The target is Prp, a ribosomal processing cysteine protease from Congzhengia. Its binding site is a largely helical surface with a hydrophobic middle and polar edges, against which a 79-residue minibinder lays its first and third helices.

Target sequence: MTEICVYRKNKDIVKYSVSGHTGFGPAGEDIVCAAVSALCQAALNGLTDVVGIKAGFEVREGYLACIIPETISEPERRDADILLKTLVLSLKDLEEQYGDYITITELEV

Starting binder sequence: GISEAFRKIVEFARGAFEIAREAESPEEARARLDRLADELADDDDDDDDDGRLAGFQFGFAVDVISDAVIEEVERRRHH

Predicted structure:
Amino acid sequence: MTEICVYRKNKDIVKYSVSGHTGFGPAGEDIVCAAVSALCQAALNGLTDVVGIKAGFEVREGYLACIIPETISEPERRDADILLKTLVLSLKDLEEQYGDYITITELEV
Amino acid sequence: GISEAFRKIVEFARGAFEIAREAESPEEARARLDRLADELADDDDDDDDDGRLAGFQFGFAVDVISDAVIEEVERRRHH
Repeated sequence: MTEICVYRKNKDIVKYSVSGHTGFGPAGEDIVCAAVSALCQAALNGLTDVVGIKAGFEVREGYLACIIPETISEPERRDADILLKTLVLSLKDLEEQYGDYITITELEV
Repeated sequence: GISEAFRKIVEFARGAFEIAREAESPEEARARLDRLADELADDDDDDDDDGRLAGFQFGFAVDVISDAVIEEVERRRHH
């Protein structure tokens, strides 16, 4: 089971995290987990290399998190929002088709 | 741009899941995965910095997802 958390302050996404086990689940779980990880890493790279913000980053066994600073400029926030909303839509699309493998939780902070 | 890369990654994942179910050998799976990746990559403009980065991200996702598919197909073959 891949668990995704999306954290909002008001309507702004300020953090997302992905957690899950690898290597020993049902076969479909491994493929879905790989897809989720790829999307989340692509989003992180987009924030740092395309939008140009200094996103916070946590990685440990079975866990990845990205933290969007609240100090970014308004144009940077606008660009980050487009990217992050696209990420969330893509993850929800996967969840719709593979809901036995993905859980998305949205939290207000 | 990066939004198109995400769309391609999702589309690749959907096709990869079907290939994992249908392929009878790792060799068949690899060939089908490569073909799918090529088809998805061909409909993009990648001459700017955003396009080049997006292309790199798609290639990374293809590698990660393809490896998971091949491991699954091999697992079925060994038992």

All structures and binding outcomes here come from a prediction model, and none has been measured. Each design adds mutations to the reference, the best binder so far.

The first design is S3N/F17E/Q57F. Binder S3 grazes target T86, F17 lies against target G28, I31, V32 and Y98, and Q57 rests on target A42 and N45. Predicted binding is reduced, and the binder cannot be placed reliably. A charged glutamate in the mostly nonpolar surroundings of position 17 is a plausible cause, though the three effects cannot be separated.

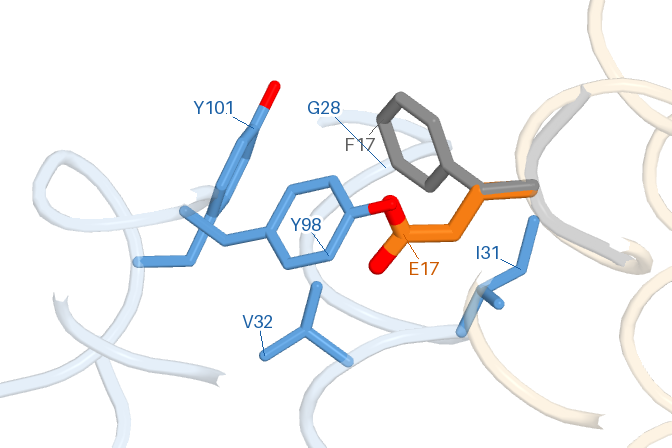
F17E is overlaid on the reference pose near target I31, V32 and Y98, with the old side chain gray, the new one orange and target residues blue. Each close-up shows one of several predicted models, with close polar atoms joined by dashes; the description keeps to bonds found in a majority of the models.

V10R replaces a helix 1 valine that touches target L39 and S90. The modelled interaction gets weaker. No dependable pose emerges, probably because a long, charged arginine is hard to accommodate beside a leucine within the interface.

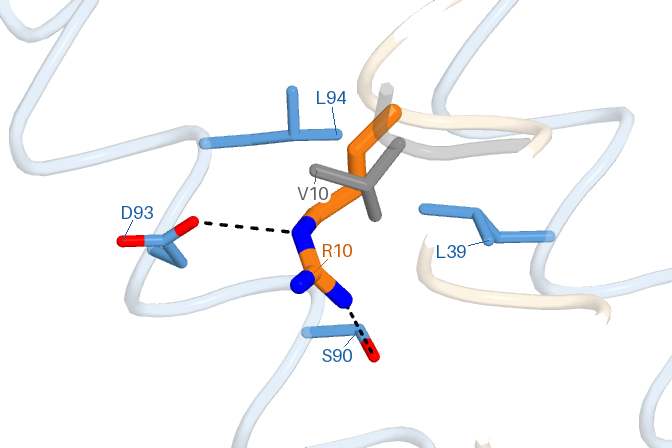
V10R is shown with target L39, S90, D93 and L94.

Q57S shortens the helix 3 glutamine that lies on target A42 and N45. This is predicted to boost binding greatly, and the design becomes the reference. Serine keeps the A42 contact while the surroundings adjust: binder I9 reaches target A38, L53 reaches target N45, and E72 hydrogen-bonds to the backbone of target G28. Binder F17, L53 and V64 lose touch with target I31, V50 and A34, respectively. The smaller side chain may let helix 3 settle more comfortably.

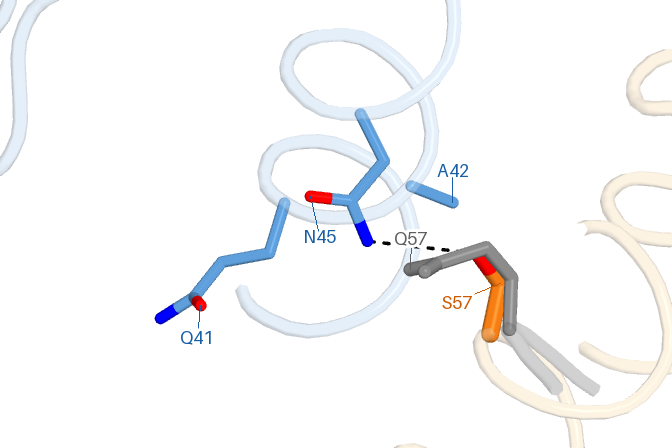
Q57S is shown beside target Q41, A42 and N45.

F6H alters a helix 1 phenylalanine surrounded by target L39, A42, A43, L83, T86 and L87. The result is a far poorer predicted binder, with no trustworthy pose. Histidine retains a ring, but its nitrogens would likely give up water and find few hydrogen-bond partners in this greasy pocket.

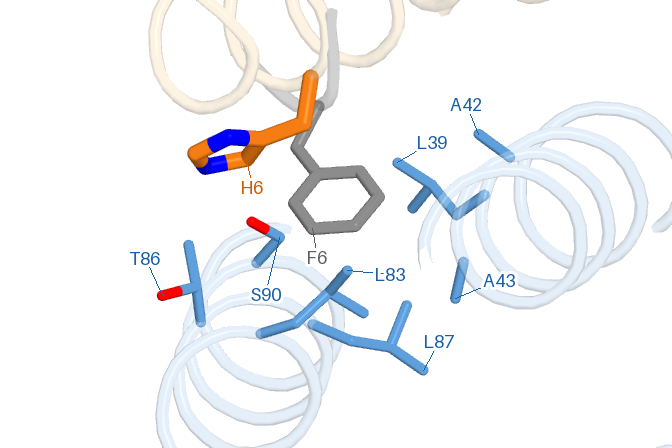
F6H is overlaid on the reference pose among target L39, A42, A43, L83 and L87.

F6L/L53I/I65E changes the same phenylalanine, along with binder L53, which touches target N45 and D49, and binder I65, which covers target A34 and A35. The calculation strongly disfavors it and leaves the complex uncertain. Leucine may underfill the pocket, and two alanines offer nothing to offset a glutamate's charge, but no one mutation can be blamed.

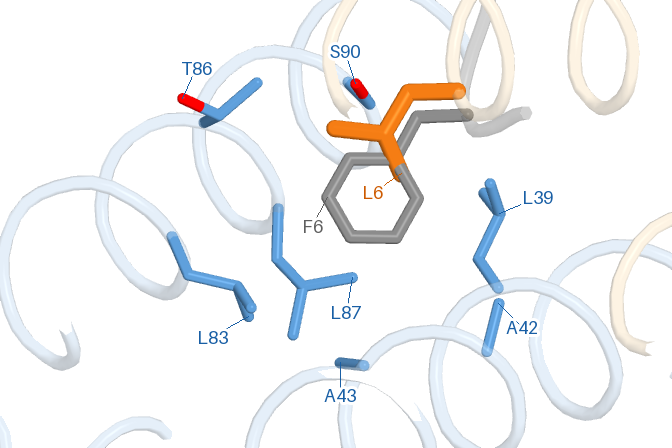
F6L is overlaid on the reference pose near target L39, A43, T86 and L87.

V69I adds one carbon to a helix 3 valine in contact with target I31. Predicted binding is sharply reduced. There is no reliable pose to show why, although a snug contact may simply have no room for even this conservative enlargement.

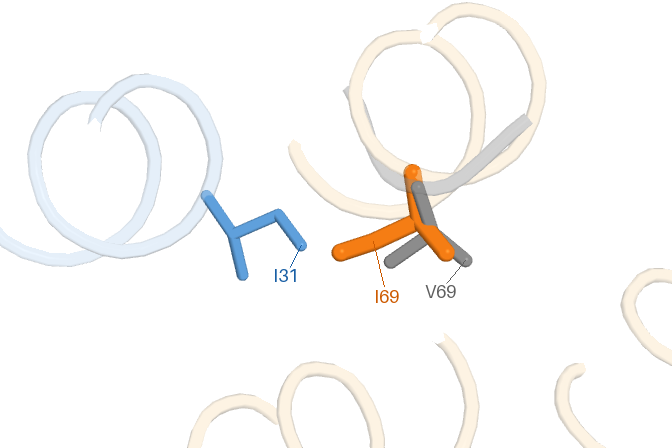
V69I is overlaid on the reference pose next to target I31.

F6M puts a flexible, nonpolar chain in place of the ring held between target L39, L87 and their neighbors. It is predicted to diminish binding, though less than histidine does. Methionine still touches target L39, T86 and L87 but misses A42, A43 and L83. Elsewhere, binder V10 gains target S90 and L53 loses target D49. Hydrophobicity seems enough to preserve a pose, while the broad ring probably fills the pocket better.

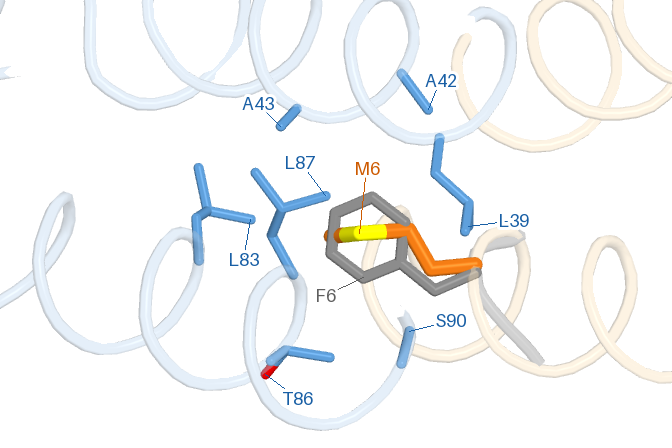
F6M is shown among target L39, A42, A43, L83, T86 and L87.

A61G removes a helix 3 methyl group that only brushes target A38. The modelled interaction gets much weaker. Glycine brushes the same residue, so the contacts do not explain the loss. Its backbone flexibility may destabilize the helix.

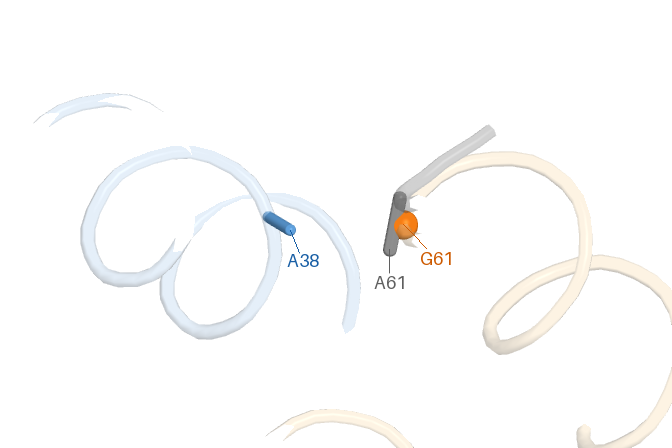
A61G is shown opposite target A38.

A13G makes the same exchange in helix 1, where the alanine lightly touches target A35 and Y98. This is a much poorer predicted binder, and its placement is uncertain. Both alanines may matter more for supporting their helices than their sparse contacts suggest.

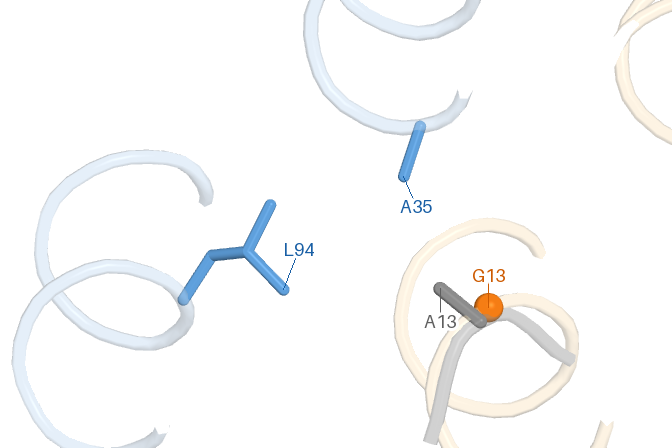
A13G is shown with target A35 and L94.

L53V trims the helix 3 leucine lying against target N45 and D49. Predicted binding is improved, making Q57S/L53V the reference. Valine keeps target N45 and trades D49 for V50. A compact hydrophobic group plausibly pairs better with that valine than leucine does with a charged aspartate.

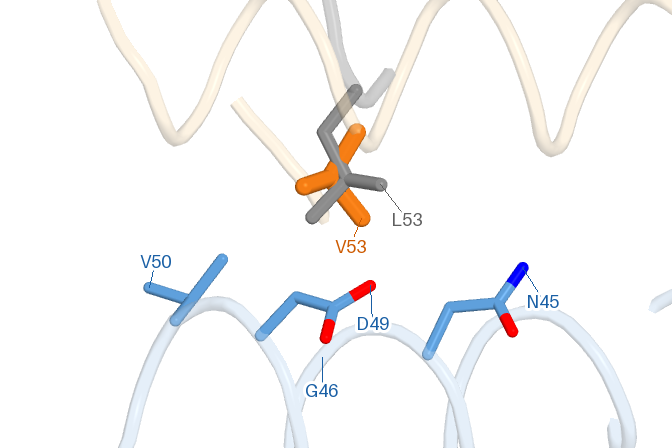
L53V is shown beside target N45, G46, D49 and V50.

I65Q replaces the isoleucine over target A34 and A35 with an amide side chain. It is heavily disfavored by the calculation, which finds no convincing pose. Since glutamine is neutral, the result suggests that this patch needs nonpolar cover, consistent with the earlier design containing I65E.

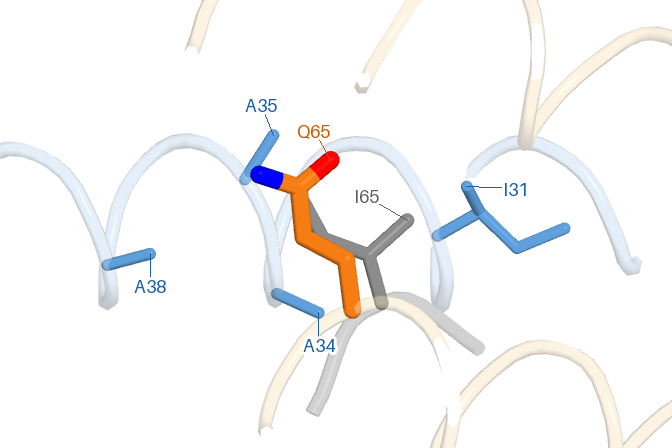
I65Q is shown near target I31, A34, A35 and A38.

F17W enlarges a helix 1 ring that now contacts target G28, V32, Y98 and Y101. Predicted binding falls steeply, and the docking becomes unreliable. Tryptophan's double ring may be too bulky for the space between the target's loop glycine and its tyrosines.

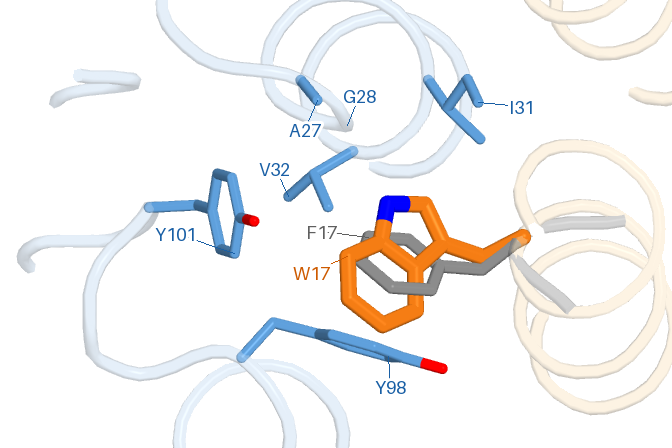
F17W is overlaid on the reference pose near target G28, V32, Y98 and Y101.

I2M/F6M/D43Q changes binder I2, which touches target G46 and L83, the pocket residue F6, and D43, a loop residue with no lasting target contact. The combination is predicted to diminish binding substantially. Yet M2 adds target A42 and V50, M6 keeps all the ring's partners except A42, and binder V10 gains target S90. These contacts do not account for the drop, although F6M is also unfavorable alone.

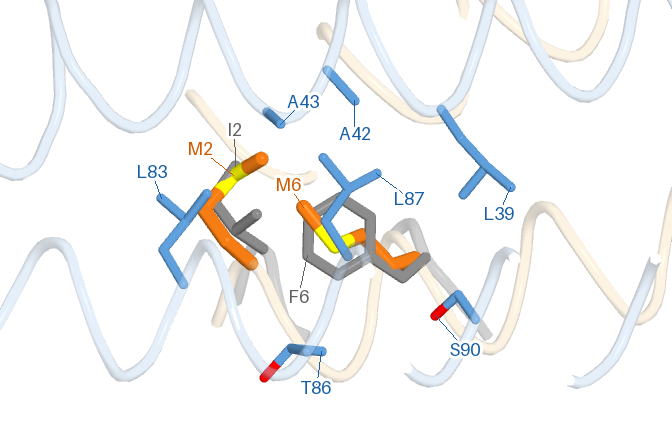
F6M and I2M are shown with target L39, A42, A43, L83 and L87.

E72L replaces a helix 3 glutamate that rests on target A27 and hydrogen-bonds to the G28 backbone. The modelled interaction gets far weaker, with no clear binding arrangement. Leucine's side chain cannot form that bond, which may help tether the helix to the target's loop.

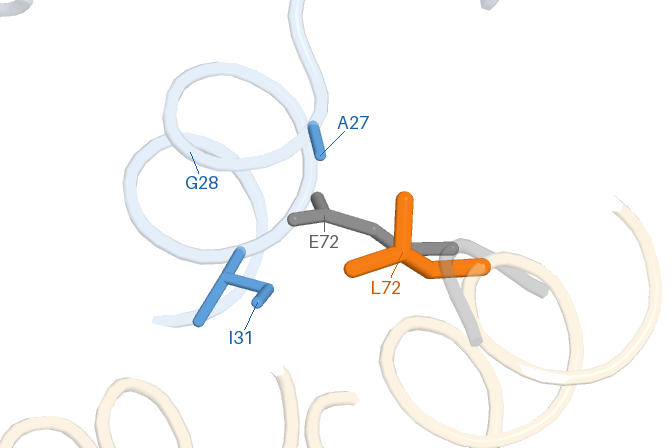
E72L is shown beside target A27, G28 and I31.

S3V/R14N/F17M lies entirely in helix 1. S3 skims target T86, R14 forms a salt bridge with target D93 and a hydrogen bond with Q97, and F17 sits against target G28, V32, Y98 and Y101. This design is a better predicted binder and becomes the reference. V3 lightly touches target I82, L83 and T86. N14 gives up the salt bridge but hydrogen-bonds to target Q97 and Y98, and M17 exchanges target Y101 for I31. Binder V10 also gains target S90, while I2 loses target G46. The added hydrogen bond and methionine's adaptable shape may both help, but the gain belongs to the set.

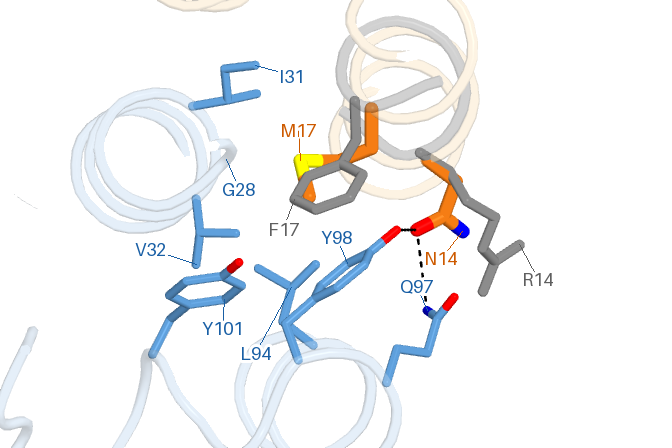
F17M and R14N are shown with target G28, I31, V32, Q97 and Y98.

M17R/D50S/V53L changes the methionine lying on target G28, I31, V32 and Y98, binder D50, which touches target V50, and binder V53, which touches target N45 and V50. Predicted binding is greatly reduced, and no pose is dependable. The design brings charge to position 17 and reverses the favorable L53V mutation, either of which could contribute. The effect of D50S alone is unknown.

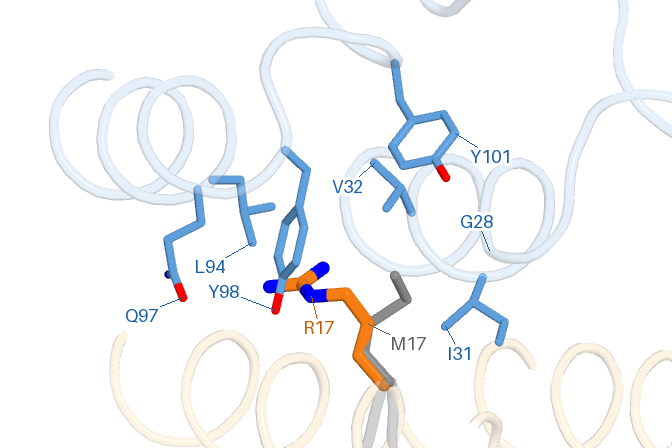
M17R is overlaid on the reference pose near target G28, I31, V32 and Y98.

The best design overall carries S3V/R14N/F17M/L53V/Q57S. It is a far better predicted binder than the start, with a confidently modelled interface in which binder S57 also hydrogen-bonds to target N45.

Final binder sequence: GIVEAFRKIVEFANGAMEIAREAESPEEARARLDRLADELADDDDDDDDDGRVAGFSFGFAVDVISDAVIEEVERRRHH

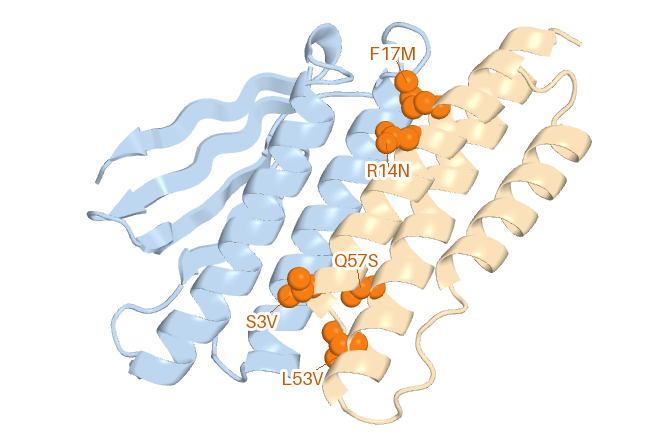
The whole final complex is shown with the target pale blue, the binder pale orange and the side chains that differ from the start as orange spheres.

For this target, the predictions favor a closely fitted hydrophobic face on two helices. On helix 1, phenylalanine is the best residue tried at position 6 for the pocket around target L39 and L87, flanked by binder I2, I9 and V10. Position 17 suits a moderately sized nonpolar side chain, methionine or phenylalanine, near target V32 and Y98. On helix 3, the calculation prefers isoleucine at 65 over target A34 and A35, valine at 69 against target I31, and smaller residues near target N45: valine at 53 and especially serine at 57.

At the edges, the favored design makes hydrogen bonds from binder E72 to the target G28 backbone and from N14, tested only alongside V3 and M17, to target Q97 and Y98. The predictions argue against polar residues at binder positions 6 and 65, arginine at 10, extra bulk at 17 and 69, leucine at 72, and glycine in place of the helical alanines 13 and 61. Charge at 17 also looks unfavorable, though that evidence comes only from combined mutations.